# Designing a minibinder for a bacterial four helix bundle protein

The target is a bacterial four helix bundle protein: MTFAFERLHVYQKSMSLADEVCRVTTAFPRGYWFLVDQLNRAVLSVVTNLAEGNGRFTAPDRKHFFGIARGSLHECVPLLDLAARQSLLDTAQHARLKADVEEIARMLSGLIRRMEKPLKGPATKR

The starting binder is: DDDDDDDDDDDSKISDAIELLRIFYNRVSRLASDSSIPSYVRRSFASMRRFLVRVMKRLEKRLQ

The predicted pose of the binder on its target:
Amino acid sequence: MTFAFERLHVYQKSMSLADEVCRVTTAFPRGYWFLVDQLNRAVLSVVTNLAEGNGRFTAPDRKHFFGIARGSLHECVPLLDLAARQSLLDTAQHARLKADVEEIARMLSGLIRRMEKPLKGPATKR
Amino acid sequence: DDDDDDDDDDDSKISDAIELLRIFYNRVSRLASDSSIPSYVRRSFASMRRFLVRVMKRLEKRLQ
Repeated sequence: MTFAFERLHVYQKSMSLADEVCRVTTAFPRGYWFLVDQLNRAVLSVVTNLAEGNGRFTAPDRKHFFGIARGSLHECVPLLDLAARQSLLDTAQHARLKADVEEIARMLSGLIRRMEKPLKGPATKR
Repeated sequence: DDDDDDDDDDDSKISDAIELLRIFYNRVSRLASDSSIPSYVRRSFASMRRFLVRVMKRLEKRLQ
């Protein structure tokens, strides 16, 4: 799988996460508007920083934006935990969303590591 | 070998990013206008929509 295709795949998964988060926040009661706002802003940050990193940035700039996106994914975890503790998410919803966040974060870490690889072919046959 | 991370900054990559953001923008716009969604939630989607326009316009200027 090419590096460009992997970046597209991570972006598409992050869009699915953002869609799901936005969907579940529509059911939060009025007293929890701050949590609606914080979750929606976090997934907005993931999607927009991945798109920014896909632009004209050098590999270090792409790594920087992907790092910001990964941080925003990690910020989703305590917000999702809080929503579950307030009974705004059922156990299955919470587990699935948290697993999706962690999976996307692992994929981003792999992409960032590939941007950090110093050598591919000059040294040895292997 | 497909090590092409140095070569990814052309206009087609910026155009692809804008198109992906446009898809998200369309989803958020629909939510911001859905009267079955409480107004305090629709305001969050409207704020996201405005921010997405800013990001897409910034990327469009880089194509110039």

All complexes here are modeled, and every binding outcome is a prediction drawn from them rather than a measurement.

## D8E + D11E + I14F + V41A

In the starting binder, our first baseline, Ile14 rests on target Gly55 and Val41 on target Thr26 and Val36. Binder Asp8 and Asp11 contribute little.

Predicted affinity decreases. The binder repositions, with its Phe14 still on target Gly55 and its Ala41 only grazing target Val36. Lost packing at 41 may contribute, but the mutations cannot be separated.

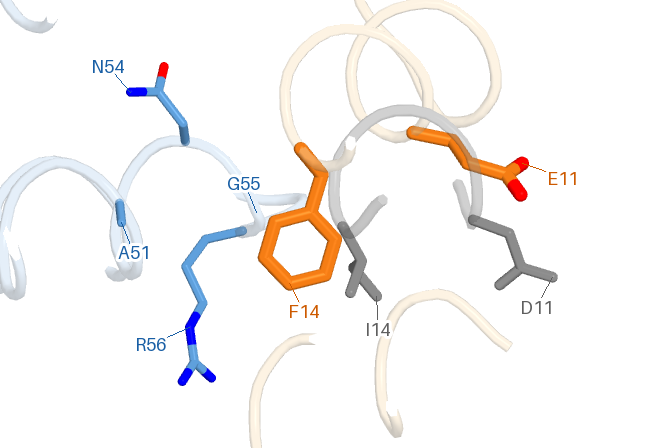
I14F and D11E near target Ala51, Asn54, Gly55 and Arg56, with old side chains gray, new ones orange and target residues blue. These views use one predicted model apiece and draw its polar contacts as dashes; some don't hold up in repeat predictions, and the text doesn't count them.

## D10Q + A17T + I37V

Binder Ala17 lies against target Ala51 and binder Ile37 against target Thr26, while binder Asp10 has no stable partner.

The variant is predicted to bind far worse. It has no reliable placement on the target, so contacts cannot tell us which mutation is responsible. The baseline stays.

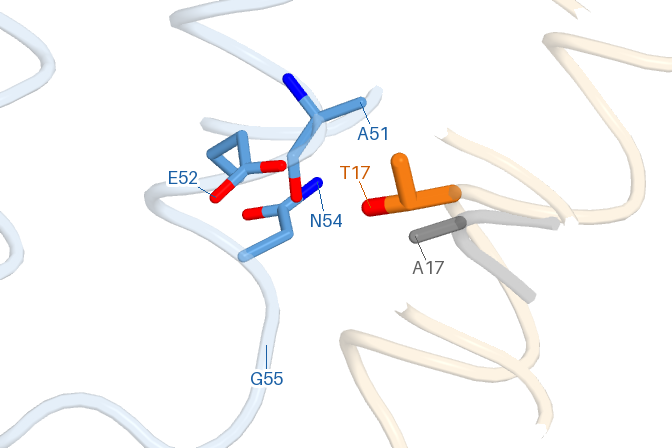
A17T beside target Ala51, Glu52, Asn54 and Gly55.

## A17D + L31A + F45L

Binder Phe45 covers target Cys22 and Thr26, with binder Leu31 just reaching the same cysteine. Binder Ala17 faces target Ala51.

This set is predicted to be very harmful, and the binding mode becomes uncertain. Burying a charge at 17 and shrinking two hydrophobic side chains are both plausible costs.

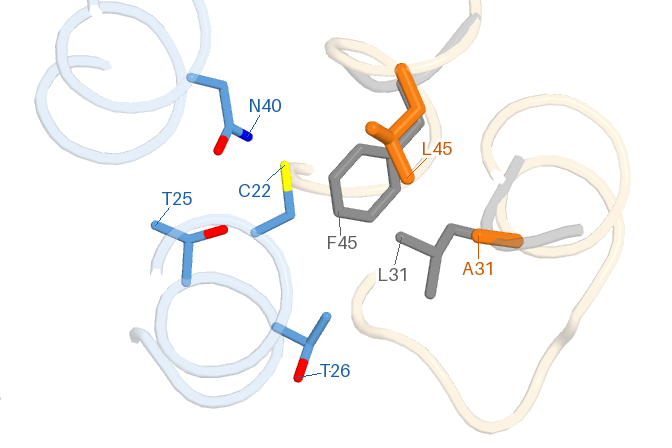
F45L and L31A around target Cys22, Thr25, Thr26 and Asn40.

## D3E + K13I + F51D

The binder's Lys13 sits near a like charge, target Arg7, and its Phe51 lies across target Leu44 and Thr48. Its Asp3 is unengaged.

Predicted affinity is essentially unchanged, so the baseline stands. Binder Ile13 now meets target Ala4, Leu8 and Asn54, and binder Asp10 pairs with target Arg7. Binder Asp51 keeps only target Leu44. A gain at 13 may offset a loss at 51, or both effects may be small.

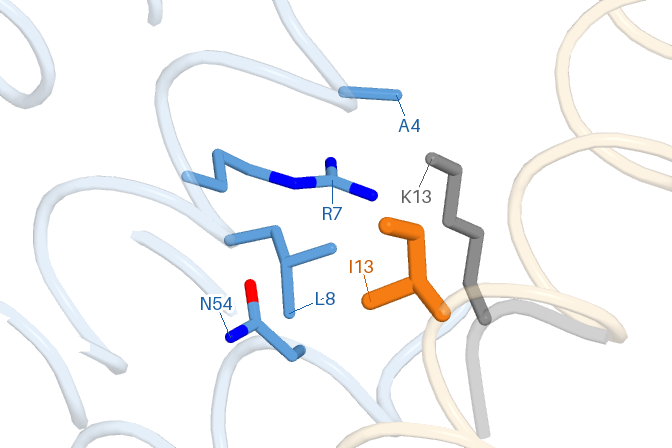
K13I among target Ala4, Arg7, Leu8 and Asn54.

## A17L + L20I + F45H + M48Q

On the binder's first helix, Ala17 touches target Ala51 and Leu20 touches target Tyr11. On its second, Phe45 and Met48 share target Cys22, with the methionine also reaching target Asn40 and Leu44.

Predicted affinity decreases sharply, and no dependable complex emerges. More polar side chains at 45 and 48 probably suit this largely nonpolar patch poorly, though leucine could also crowd position 17.

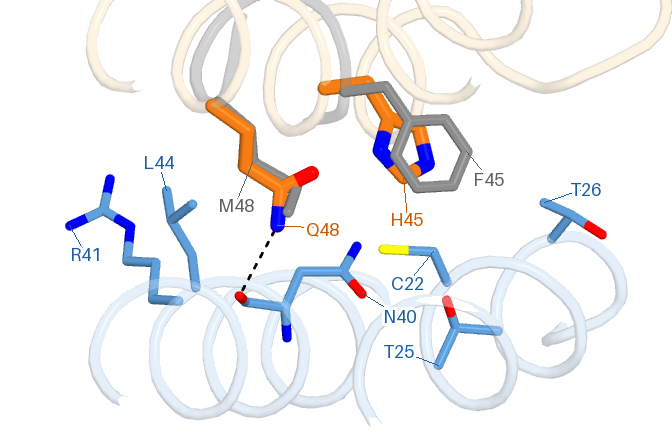
M48Q and F45H near target Cys22, Thr26, Asn40 and Leu44.

## D1S + A17T + L20G + Y40H

Binder Asp1 forms a salt bridge with target Lys120, Ala17 meets target Ala51, and Leu20 leans on target Tyr11. Binder Tyr40 hydrogen bonds to the backbone of target Phe28 and Arg30 and lies against target Trp33.

The variant is predicted to bind better and becomes the baseline. Binder Thr17 contacts target Ala51 and Tyr11, with a backbone hydrogen bond to the tyrosine, and binder Leu21 gains target Met15. Binder His40 keeps target Trp33 and bonds to the backbone of target Phe28 and Pro29, while the Lys120 salt bridge disappears.

Removing the side chain at 20 may let the helix settle closer around target Tyr11. A17T also appeared in a much poorer variant, so the credit belongs to the combination.

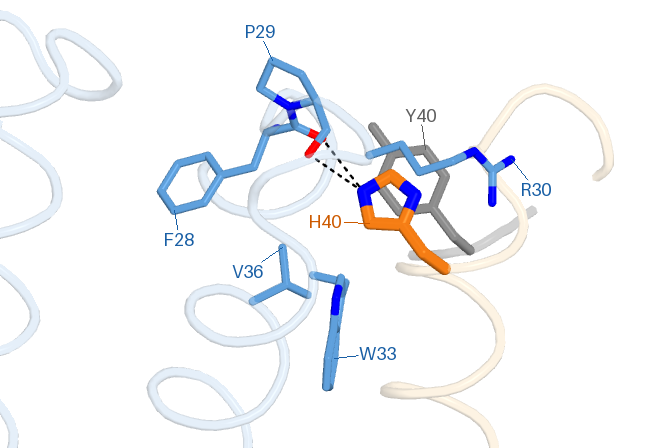
Y40H beside target Phe28, Pro29, Arg30 and Trp33.

## L21R + R43I + R62F

Binder Leu21 nestles between target Met15 and Ala51. Binder Arg62 hydrogen bonds to the backbone of target Gly55 and rests on target Arg56 despite their like charges, and binder Arg43 is near target Arg30.

A large decrease in affinity is predicted, with no trustworthy docking arrangement. Any relief of charge repulsion is outweighed, perhaps by forcing arginine into the nonpolar site at 21.

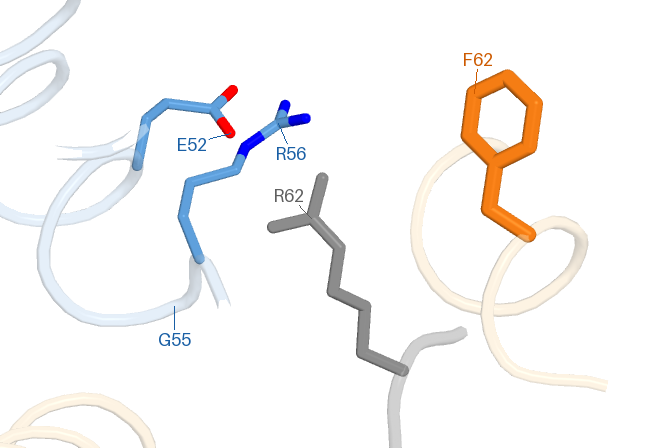
R62F near target Glu52, Gly55 and Arg56.

## D4G + V41I + R62Q

Binder Val41 sits against target Thr26 and Val36, and binder Arg62 engages target Gly55 and Arg56. Binder Asp4 has no lasting contact.

These mutations are predicted to be strongly harmful. Binder Ile41 keeps the same partners, but Gln62 only brushes the target loop, and binder Leu21 loses target Met15. Arginine's reach and hydrogen bonding may matter more here than its unfavorable charge.

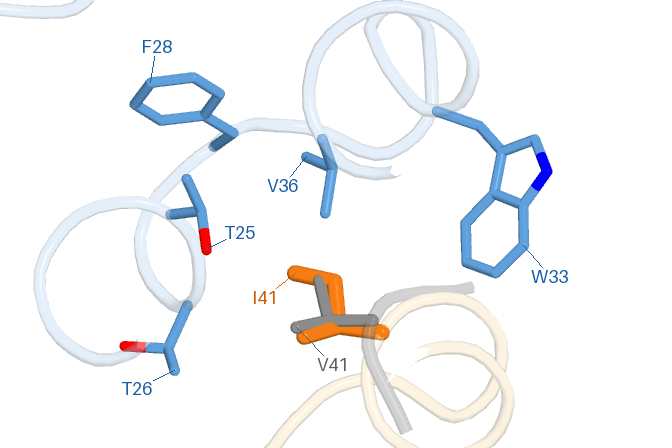
V41I among target Thr26, Phe28, Trp33 and Val36.

## D4Y + D5N + V41L + L59V

Besides binder Val41, on target Thr26 and Val36, this variant changes binder Leu59, which touches target Ala51, and two unengaged aspartates.

Predicted affinity decreases greatly. Binder Val59 still reaches target Ala51, but Leu41 trades target Thr26 for Trp33 and Asp37, and neighboring binder His40 loses its hydrogen bonds to the target backbone. Leucine may be too bulky here, although that is not tested alone.

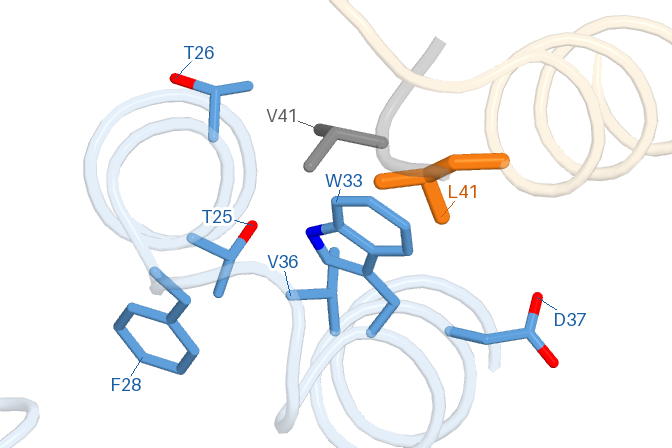
V41L near target Thr26, Trp33, Val36 and Asp37.

## S1G + D10Q + R27K

The baseline has salt bridges from binder Asp10 to target Arg7 and from binder Arg27 to target Asp19. Binder Ser1 is free.

The variant is predicted to bind much worse. Binder Lys27 preserves its bridge, whereas Gln10 cannot, and binder Leu21 slips off target Met15. Both variants containing D10Q fare badly, suggesting that a negative charge is useful beside target Arg7.

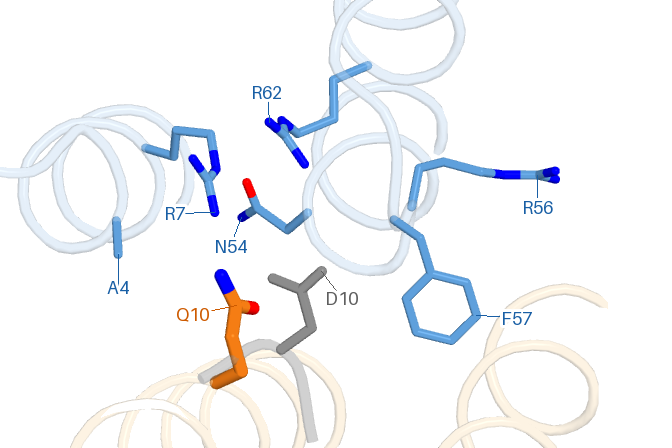
D10Q near target Arg7, Asn54 and Arg56.

## D7E + R27Q + L52I + L59Q

Binder Arg27 pairs with target Asp19, while binder Leu52 and Leu59 contact target Leu44 and Ala51, respectively. Binder Asp7 is marginal.

Here predicted affinity decreases steeply. Binder Ile52 holds its contact, but Gln27 offers only a neutral hydrogen bond and Gln59 scarcely reaches the target. Binder Ile14 and Leu21 also lose packing. Weaker charge pairing and lost hydrophobic cover could both contribute.

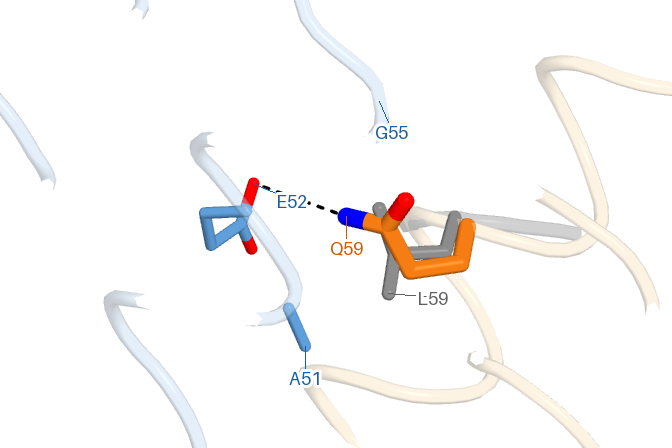
L59Q beside target Ala51, Glu52 and Gly55.

## D7K + L21M + S44T + F45E

Binder Leu21 contacts target Met15 and Ala51, Ser44 hydrogen bonds to target Asn40, and Phe45 covers target Cys22 and Thr26. Binder Asp7 remains peripheral.

The combination is predicted to be severely harmful, leaving the binder's position unresolved. F45E is the most obvious suspect, since it puts a carboxylate where an aromatic ring was shielding the target surface.

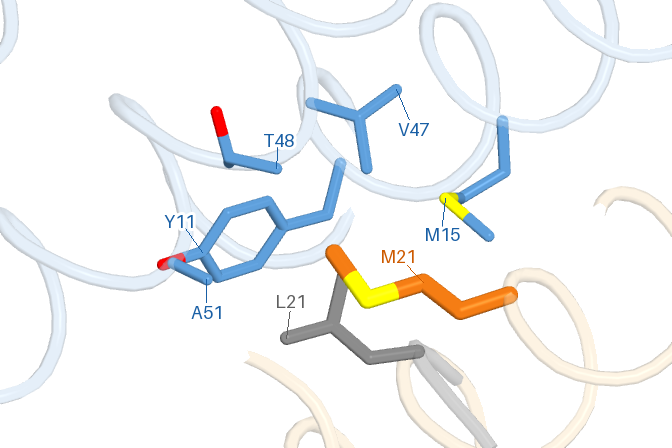
L21M among target Tyr11, Met15, Thr48 and Ala51.

## S1E + F24Y + F51R

Binder Phe24 fills a hollow lined by target Met15, Ala18, Cys22 and Val47. Binder Phe51 lies on target Leu44 and Thr48, and Ser1 is unattached.

This variant is predicted to bind worse. Binder Tyr24 exchanges target Cys22 for Leu44, and Arg51 largely lets go. Since aspartate at 51 was tolerated in another combination, I suspect the added hydroxyl in the nonpolar hollow, without ruling out the arginine.

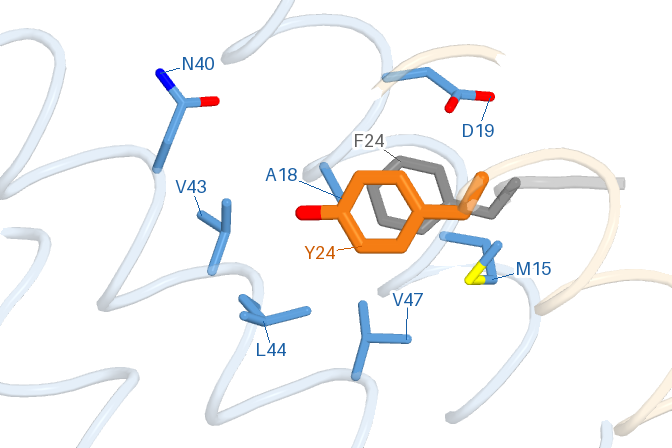
F24Y among target Met15, Ala18, Leu44 and Val47.

## T17Y + P38V + H40F

Binder Thr17 fits against target Tyr11 and Ala51. Binder His40 bonds to the target backbone beside Trp33, and binder Pro38 skims target Thr26.

Predicted affinity decreases drastically, with no convincing bound arrangement. Tyrosine is probably too large for a site that accommodates alanine or threonine. Phenylalanine at 40 also lacks the hydrogen-bonding groups of histidine and tyrosine.

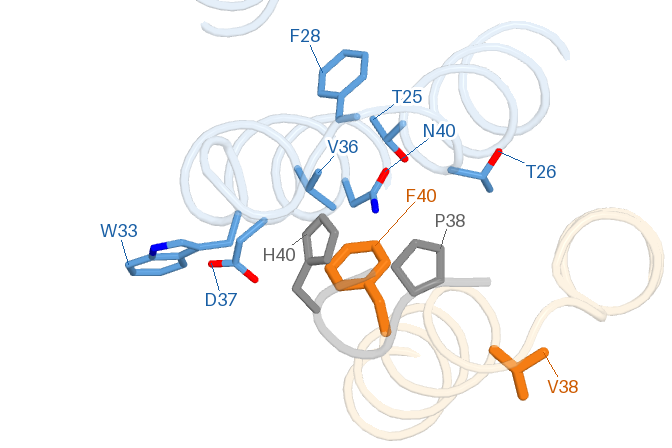
H40F and P38V near target Thr26, Phe28, Trp33 and Val36.

## H40L + S44R + F45Q + L59R

All these binder positions touch the target: His40 at Trp33 and the nearby backbone, Ser44 at Asn40, Phe45 at Cys22 and Thr26, and Leu59 at Ala51.

The variant is predicted to bind far worse and cannot be placed with confidence. Every replacement of Phe45 has come with this result, which suggests its ring matters, though other mutations always accompany it.

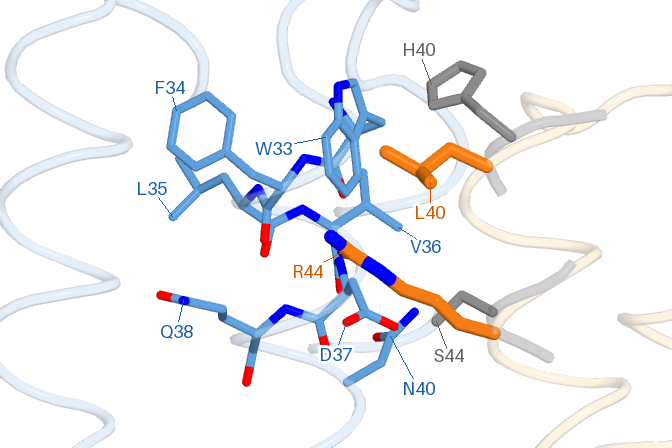
H40L and S44R near target Trp33, Val36, Asp37 and Asn40.

## D5L + K13V + V41T

In the baseline, binder Lys13 touches target Ala4, Val41 touches target Thr26 and Val36, and Asp5 has no regular partner.

Predicted affinity increases, and these mutations are carried forward. Binder Val13 spreads across target Ala4, Leu8 and Asn54, and binder Thr17 gains a hydrogen bond to that asparagine. Binder Thr41 keeps target Val36, Leu5 stays unengaged, and His40 gives up its bonds to the target backbone.

Valine resembles the earlier isoleucine at 13, adding nonpolar contact and removing a positive charge near target Arg7. That is a plausible source of the gain, and F51D may have masked it before.

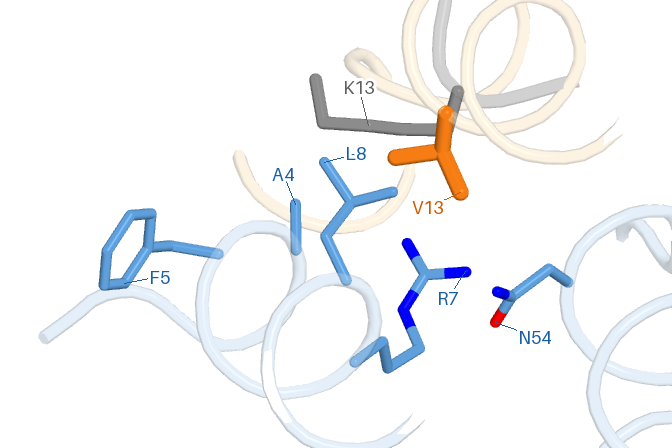
K13V among target Ala4, Arg7, Leu8 and Asn54.

## F24M + R58M + R62K

Binder Phe24 spans target Met15, Ala18, Asp19, Cys22 and Val47. Binder Arg58 forms a salt bridge with target Glu52, and Arg62 rests on target Arg56.

Together the mutations are predicted to be very harmful. Binder Met24 misses target Cys22 and Val47, Met58 cannot form the bridge, and Lys62 moves to target Phe57 while staying near the like-charged Arg56. An underfilled hollow and a lost ion pair are both likely costs.

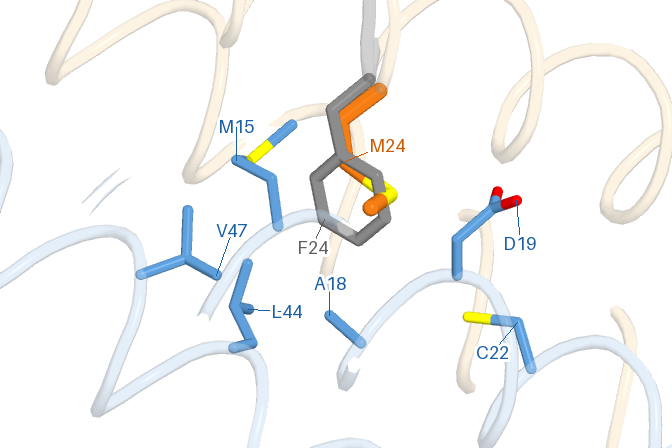
F24M among target Met15, Ala18, Cys22 and Val47.

## L21F + F24L + R27F + F51Y

Binder Leu21 and Phe24 flank target Met15, Arg27 pairs with target Asp19, and Phe51 covers target Leu44 and Thr48.

A large decrease in affinity is predicted, and the binder sits differently. Its Phe21 reaches further, to target Val47 and Thr48, but its Leu24 retains only target Met15. Binder Phe27 forfeits the salt bridge, while Tyr51 keeps its partners. Moving the ring from 24 to 21 apparently does not make up for these losses.

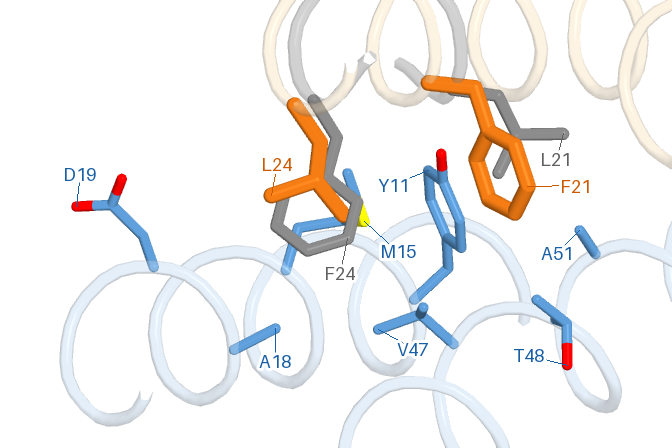
L21F and F24L near target Tyr11, Met15, Ala18 and Val47.

## What the predictions favor

The best design carries D1S + A17T + L20G + Y40H and D5L + K13V + V41T, and is predicted to bind better than the start: SDDDLDDDDDDSVISDTIEGLRIFYNRVSRLASDSSIPSHTRRSFASMRRFLVRVMKRLEKRLQ

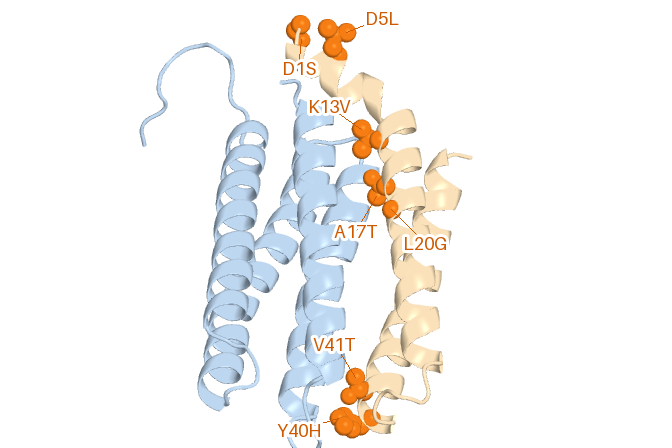
The final complex, with the target pale blue, the binder pale orange and side chains that differ from the start as orange spheres.

Because mutations always came in groups, individual preferences are inferences. The predictions favor a hydrophobic center: binder Leu21 on target Met15 and Ala51, Phe24 in the hollow between target Met15, Cys22 and Val47, and Phe45 and Met48 around target Cys22. Binder Leu52 and Leu59 extend this surface to target Leu44 and Ala51, while position 51 looks more forgiving.

Close-fitting sites favor compact binder side chains: valine at 13 near target Leu8, threonine at 17 alongside glycine at 20 near target Tyr11, and threonine or valine at 41 near target Val36. Binder His40 suits target Trp33, and Ser44 hydrogen bonds to target Asp37 and Asn40.

Around the rim, the favored charge pairs are binder Asp10 with target Arg7, binder Arg27 with target Asp19, and binder Arg58 with target Glu52. Binder Arg62 is also worth keeping despite nearby target Arg56. The predictions argue against charge or polarity in the hydrophobic center, replacing the rings at 24 and 45, adding bulk at 17 or 41 beyond threonine or valine, and neutralizing the rim salt bridges.